# Binding the strands of a CopG family regulator

An isoleucine on one strand of the target, a bacterial CopG family transcriptional regulator, was ringed by hydrophobic side chains from the starting design, an 80-residue minibinder. A structure prediction model supplied every structure and binding outcome described here, and none was measured.

Target sequence: MCEAKKEESRIGVAAVIVEDMDSVREINEALHAFSDLVVGRLGIPYRERGVSVISIILDGDPDRISALTGRLGKIKSVTVKAVMSKK

Starting binder: GDIIRARIKGKTLVVKYKGNTFRFQYDPEDKSAIVTEIDGKLDAEELRDAMEKPLALAFLEFIKAVANGEDVEMEIEVDD

This is the structural model for those sequences.
Amino acid sequence: MCEAKKEESRIGVAAVIVEDMDSVREINEALHAFSDLVVGRLGIPYRERGVSVISIILDGDPDRISALTGRLGKIKSVTVKAVMSKK
Amino acid sequence: GDIIRARIKGKTLVVKYKGNTFRFQYDPEDKSAIVTEIDGKLDAEELRDAMEKPLALAFLEFIKAVANGEDVEMEIEVDD
């Protein structure tokens, strides 16, 4: 029981700042590869500052959420900060 | 903590956070919401903070409502 206590699904949020819109393709590829985790995306193109801010809502295995956020963080001109729910 | 008020009508999500109003247009095929209007004065750091949790929570509730086929009008209070 406790084992199954569960690595069960966690809600995560990845806040992503994109400074180069050419990186959007790589972001989309990563999201597609982990599409089972992606609940939705919330985007604010902040043209006045030349960046975009994207919030990616994730639900799934914490290790896979970490794998996705790690992949996003390796993309050039992309900054990622992720938080995970306690439940 | 901060109070988030979310109003959902059709494919539009309206979120009020720290005296700012965000209006998003939702695309159900893409499961994405893109801002169409921000009325307020958030700097980049405050916007990132909003996107990390308060706006994400409002959006999650919005997605659940859309999946049920409903327009949803919500006021969400978040303690950070």
């Amino acid at each position: 029981m406790c084992e199954a206590k569960k690595e069960e699904s966690r809600i995560g949020v990845a806040a992503v700042i994109v400074e180069d819109m050419d990186s959007v393709r790589e972001i989309n590829e990563a999201l597609h590869a982990f599409s089972d985790l992606v609940v939705g995306r919330l985007g604010i193109p902040y043209r006045e500052r030349g960046v975009s801010v994207i919030s990616i809502i994730l639900d799934g295995d914490p290790d896979r959420i970490s794998a996705l956020t790690g992949r996003l963080g390796k993309i050039k001109s992309v900054t990622v900060k992720a938080v995970m729910s306690k439940k | 903590g901060d109070i988030i008020r979310a109003r959902i009508k059709g494919k539009t999500l309206v979120v009020k956070y720290k005296g700012n109003t965000f209006r998003f247009q939702y695309d159900p095929e893409d499961k994405s919401a893109i801002v169409t209007e921000i009325d307020g004065k958030l700097d980049a750091e405050e916007l990132r903070d909003a996107m990390e949790k308060p706006l994400a929570l409002a959006f999650l509730e919005f997605i659940k409502a859309v999946a049920n086929g409903e327009d949803v009008e919500m006021e969400i209070e978040v303690d950070d």

That isoleucine was target Ile44, touched by binder Phe22, Phe24, Val35, Ile38, Leu47 and Met51. The binder's fourth strand formed backbone hydrogen bonds with target Arg41 and Gly43, while its helix lay across the neighbouring strands. Each mutant was built on the best design so far, the incumbent, and compared with it.

## The helix and its surroundings

Relative to the starting design, Y17V, K41N, L42M and R48Q together strengthened the predicted association. On the helix, binder Arg48 had made no lasting contact, whereas Gln48 hydrogen-bonded to the backbone of target Ala15 and Thr79 and lay against Ala15, Ile17 and Lys81. Binder Met42 gained a backbone hydrogen bond to target Tyr46, while positions 17 and 41 stayed off the interface. The salt bridge to target Lys81 passed from binder Glu52 to Asp49. Glutamine's amide suits exposed backbone, but no mutation could be credited alone. All four were carried forward.

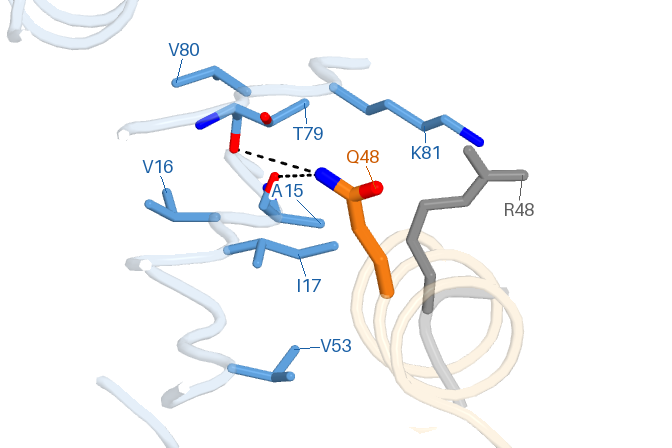
R48Q near target Ala15, Ile17, Thr79 and Lys81, with the old side chain gray, the new one orange and target residues blue. Throughout, dashed lines are the polar contacts of just the one model drawn; only those that persist from model to model count as bonds in the text.

Predicted affinity was maintained after A67K. Neither alanine nor lysine at this helix position engaged the target, and the incumbent stayed.

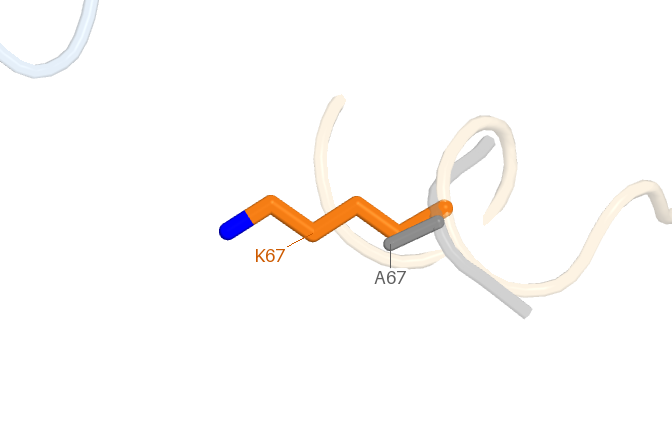
A67K, with no target residue near enough to draw.

E52A raised predicted binding and was kept. Binder Glu52, already without its salt bridge, had rested against target Val83, while Ala52 touched Lys81. A methyl group probably suited this largely nonpolar patch better than an unpaired carboxylate.

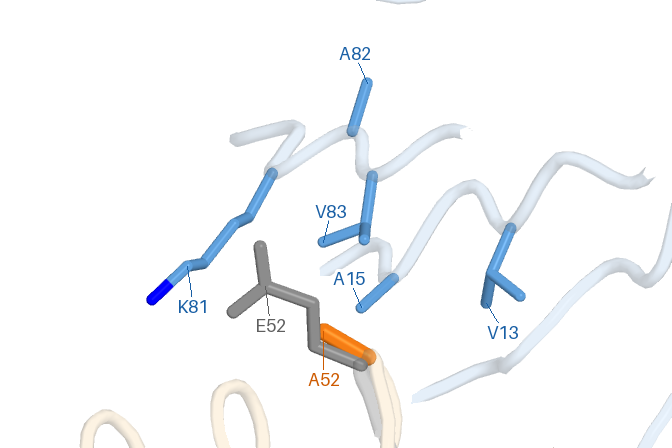
E52A beside target Val13, Ala15, Lys81 and Val83.

## The paired strand and the central patch

A33S weakened the modelled association and was dropped. Binder Ser33 preserved alanine's backbone bonds to target Arg41 and Gly43, but binder Met51 lost contact with target Gly43, and binder Ala52 with target Lys81. A hydroxyl may have been awkward in this close pairing.

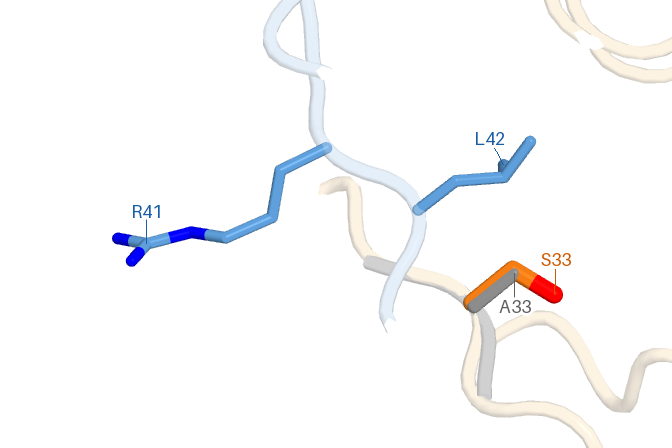
A33S opposite target Arg41 and Leu42.

Expected affinity fell sharply with M51R, and the model could no longer place the binder reliably. From the helix, Met51 had reached target Leu42, Gly43, Ile44, Val53, Ile54 and Ser55. Burying a charge in that mostly hydrophobic hollow was the likely cost, and methionine stayed.

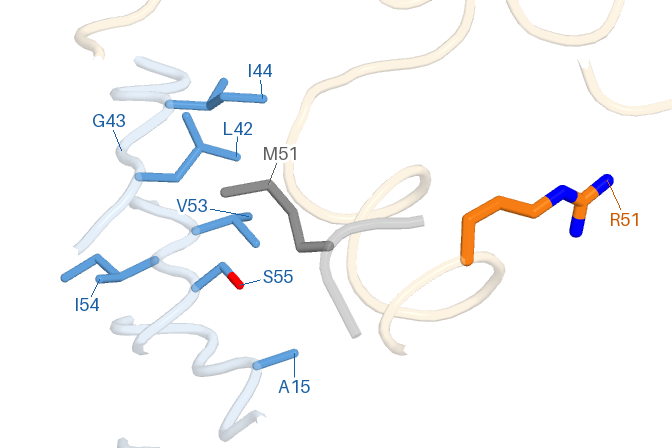
M51R laid onto the incumbent's pose, among target Leu42, Ile44, Val53 and Ser55.

Together, F24V, S32L, A33G and F59W greatly lowered predicted binding, leaving no trustworthy complex. Binder Phe24 had covered target Leu42 and Ile44, and binder Phe59 the patch of Gly40, Arg41, Leu42 and Ile57. Binder Ser32 had only brushed target Arg41, next to the strand pairing at position 33. A shrunken side chain, an enlarged ring or a more flexible strand could each have contributed. None of the mutations was kept.

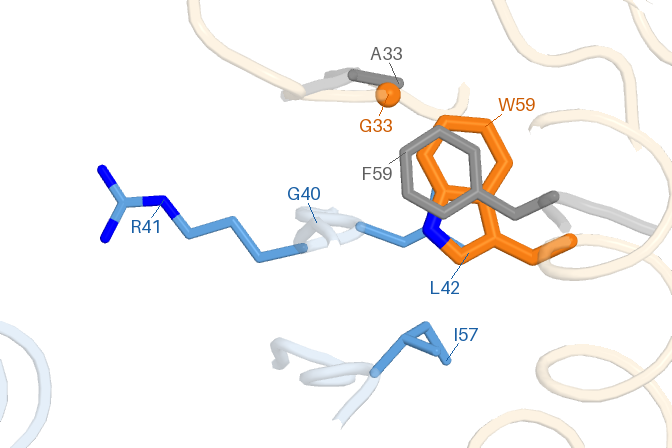
F59W and A33G near target Gly40, Arg41, Leu42 and Ile57.

## The fourth strand and the loop beyond it

Compared with the incumbent, S32V with D43Q weakened the computed association. Binder Val32 leaned on target Arg41 more than serine had, and Gln43 in the loop grazed target Arg49, while binder Met51 lost target Gly43. These small shifts did not explain the decline, and the pair was discarded.

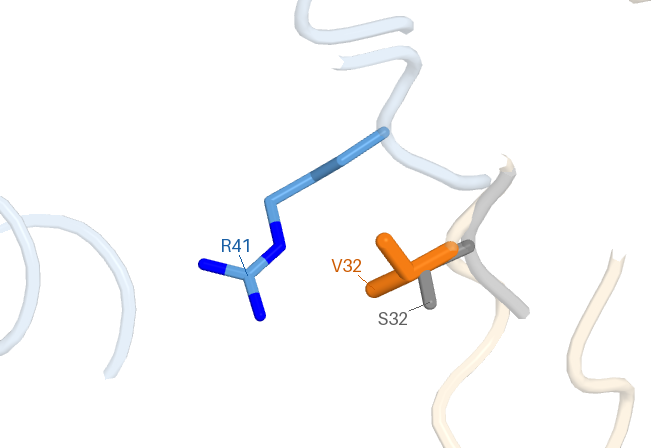
S32V beside target Arg41.

Predicted affinity increased following I38M, which was adopted. Binder Ile38, on the fourth strand, had scarcely reached target Ile44 in the incumbent, whereas Met38 lay against both Ile44 and Tyr46. The longer, unbranched chain probably covered these residues better. Binder Met51 lost target Gly43 here too, so that contact seemed dispensable.

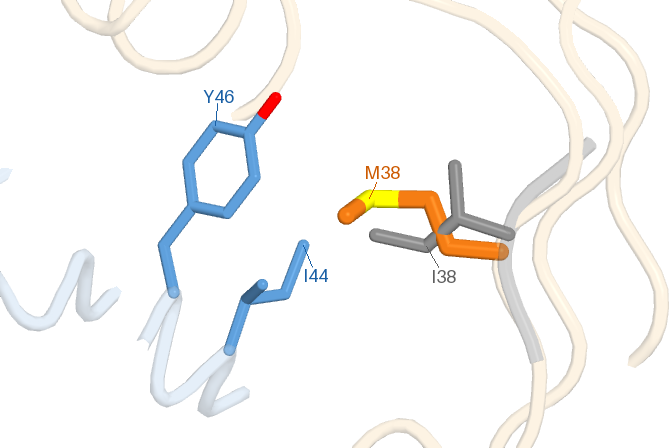
I38M next to target Ile44 and Tyr46.

D43S raised modelled binding and joined the incumbent. Binder Asp43 had lightly touched target Arg49, and Ser43 made similarly faint contact with Arg49 and Tyr46. Its neighbours changed more, as binder Asn41 and the backbone of Met42 both gained hydrogen bonds to target Arg49. A small polar residue may have let the loop settle in a way that aspartate, and perhaps glutamine, had not.

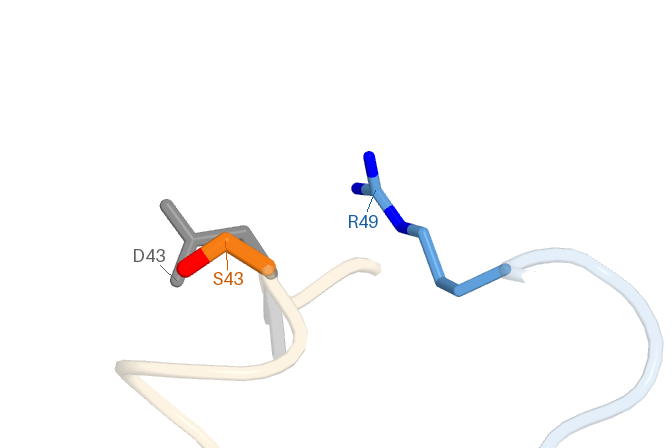
D43S near target Arg49.

## Backbone contacts and the rim

The combination of I4M, K31R, Q48R and M74F greatly weakened the predicted association and was set aside. Binder positions 4 and 74 made no contact before or after. Binder Arg31 kept the strand pairing and added hydrogen bonds to the backbone of target Val38 and Val39. Binder Arg48 retained glutamine's packing but lost its bonds to target Ala15 and Thr79. That loss was a plausible cause, though changes within the binder's fold could not be excluded.

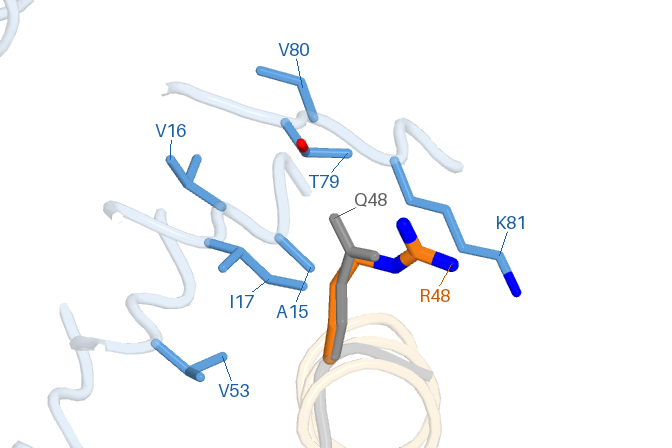
Q48R near target Ala15, Ile17, Thr79 and Lys81.

Expected affinity rose with K18R and V35A, and both were carried forward. Binder position 18, in a loop, remained away from the target. Binder Ala35, like valine, paired with target Gly43 and touched Ile44. The unchanged contacts offered no explanation for the gain.

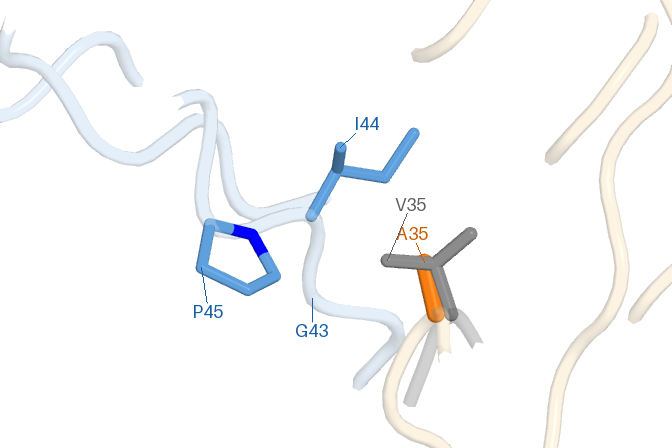
V35A opposite target Gly43, Ile44 and Pro45.

S32E kept predicted binding steady and was not adopted. Binder Ser32 by then rested on target Arg41, which Glu32 only skimmed. The opposite charges formed no salt bridge.

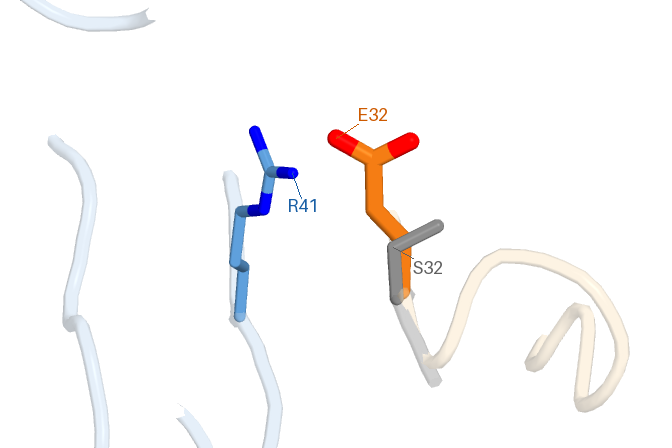
S32E beside target Arg41.

P54G markedly weakened the computed association, so proline stayed. Neither residue at this helix position touched the target, but in the mutant binder Lys53 came close to the like charge of target Lys81. Replacing rigid proline with flexible glycine may have disturbed the shape of the helix.

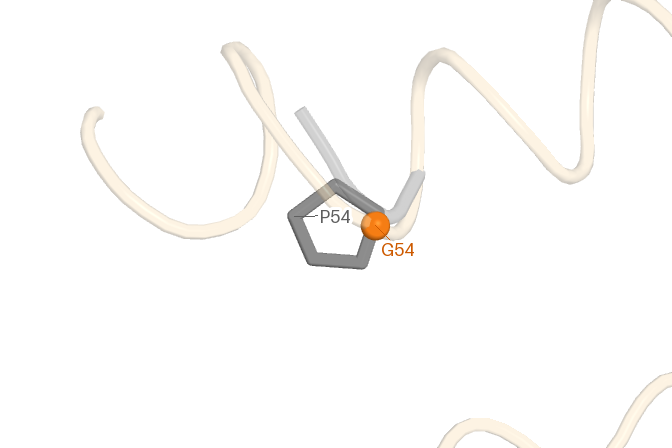
P54G, with no target residue within drawing range.

Modelled affinity was maintained with K31R alone, and lysine was retained. Binder Arg31 again reached the backbone of target Val38 and Val39 while preserving the pairing with Arg41. The extra bonds brought no evident benefit, and the result suggested that K31R had not driven the earlier combination's decline.

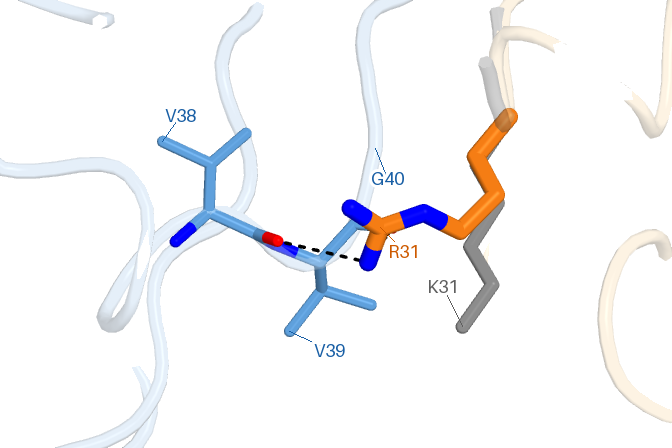
K31R near target Val38, Val39 and Gly40.

## The helix face

L47A lowered predicted binding steeply and was rejected. Binder Leu47 had spanned target Ile44, Tyr46 and Val53, and alanine no longer reached Ile44. Binder Ser43 and Ala44 gained contacts with target Tyr46, but Met42 lost its bond to target Arg49 and Ala52 lost target Lys81. The shorter side chain probably left a gap in the hydrophobic cluster.

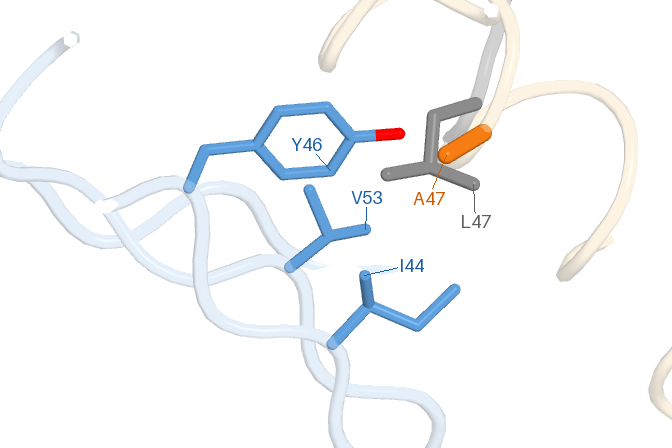
L47A facing target Ile44, Tyr46 and Val53.

Against the incumbent, L47S, D49I, M51F and A56I severely weakened the predicted association, and no dependable binding arrangement emerged. The set removed the leucine just tested, binder Asp49's salt bridge to target Lys81 and the flexible methionine in the hollow. It also added bulk where binder Ala56 had met target Val13. Shortening Leu47 might alone have accounted for much of the loss, so the others could not be judged separately. The incumbent stood.

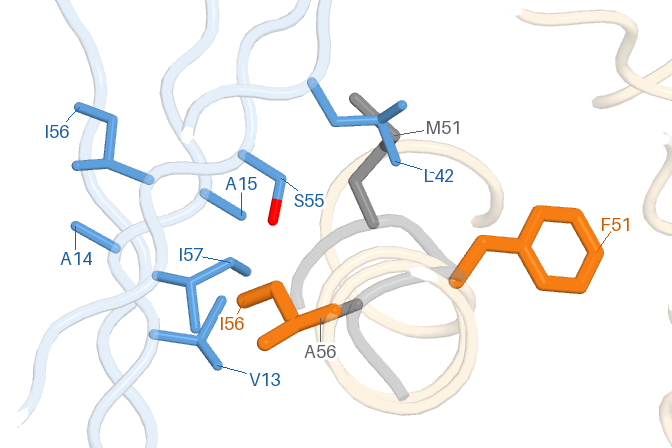
M51F and A56I laid onto the incumbent's pose, near target Val13, Ala15, Leu42, Ser55 and Ile57.

Computed affinity held level after A44P, which was not kept. Binder Ala44 had made glancing contact with target Ile17 and Val51, while Pro44 sat against Arg49 and Val51. Proline is often tolerated at the start of a helix, as it appeared to be here.

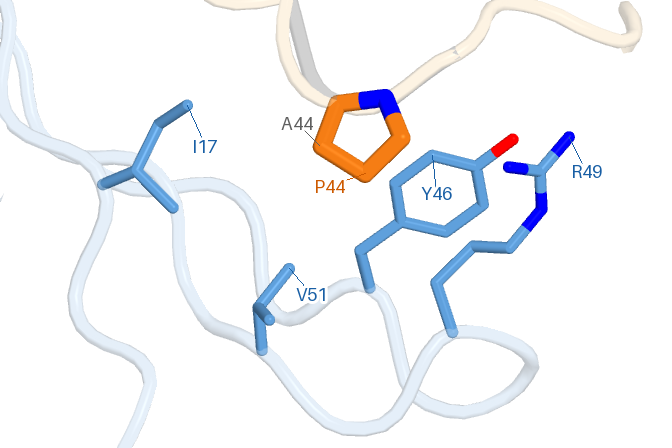
A44P near target Ile17, Tyr46, Arg49 and Val51.

L55F lowered expected binding by a large margin, and leucine stayed. Binder Leu55 had just reached target Leu42 and Ile44, whereas Phe55 pressed on Leu42 alone. The rigid ring may have crowded an already well-filled interface.

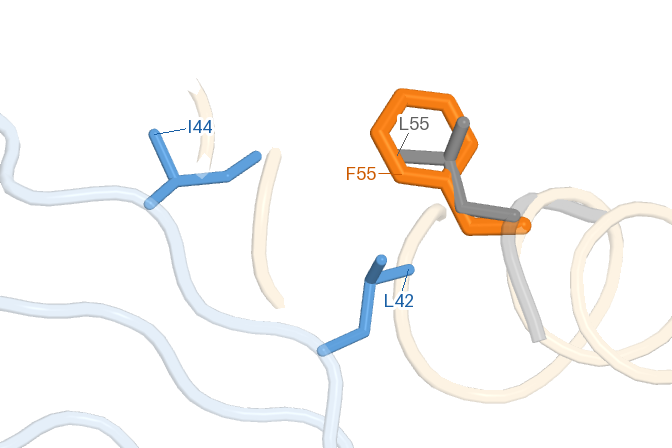
L55F beside target Leu42 and Ile44.

K31Y, A33Q, L47W and F59E together greatly weakened the modelled association, leaving the binder's placement uncertain. Binder residues 31 and 33 had carried the strand pairing, Leu47 had filled the cluster at target Ile44, and Phe59 had covered target Leu42 and Ile57. Added bulk and a charge on a nonpolar patch were plausible causes, but could not be separated. The mutant was discarded.

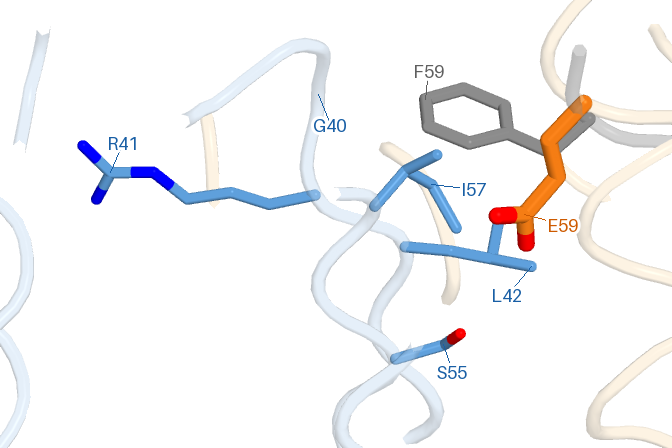
F59E laid onto the incumbent's pose, near target Gly40, Arg41, Leu42, Ser55 and Ile57.

## What the target wants

The best design carried Y17V, K18R, V35A, I38M, K41N, L42M, D43S, R48Q and E52A. It was predicted to bind far better than the start, with a confidently modelled interface.

Final binder: GDIIRARIKGKTLVVKVRGNTFRFQYDPEDKSAIATEMDGNMSAEELQDAMAKPLALAFLEFIKAVANGEDVEMEIEVDD

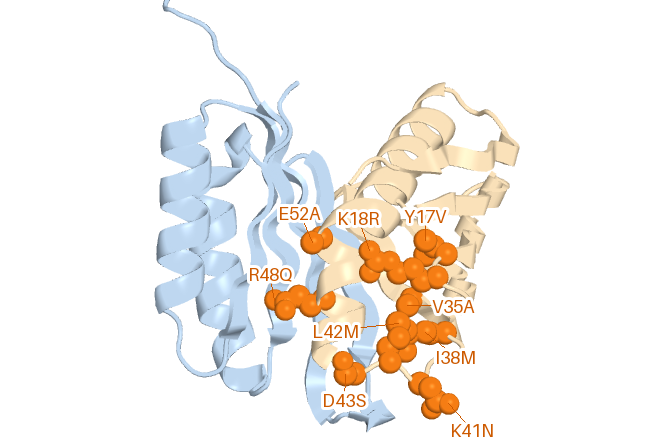
The final complex, with the target pale blue, the binder pale orange and side chains that differ from the start as orange spheres.

The predictions favored a binder strand pairing through residues 31, 33 and 35 with target Arg41 and Gly43, with alanine preferred to serine at 33. Beside it, they favored closely fitted hydrophobic side chains over target Leu42, Ile44, Tyr46, Val53 and Ile57. Binder Leu47, Met51, Leu55 and Met38 had support from single mutations, while Phe24 and Phe59 were changed only in combinations.

Around that core, the favored design had glutamine at binder position 48 for the backbone of target Ala15 and Thr79, although its effect was never isolated. Binder Asp49 and Ala52 met target Lys81, and a small serine at binder position 43 accompanied the loop's hydrogen bonds to target Arg49.

The predictions disfavored a charge at binder position 51, a short side chain at 47, an aromatic ring at 55 and glycine in place of Pro54. Charged substitutions at binder positions 31, 32 and 67 made little predicted difference, even when they added hydrogen bonds.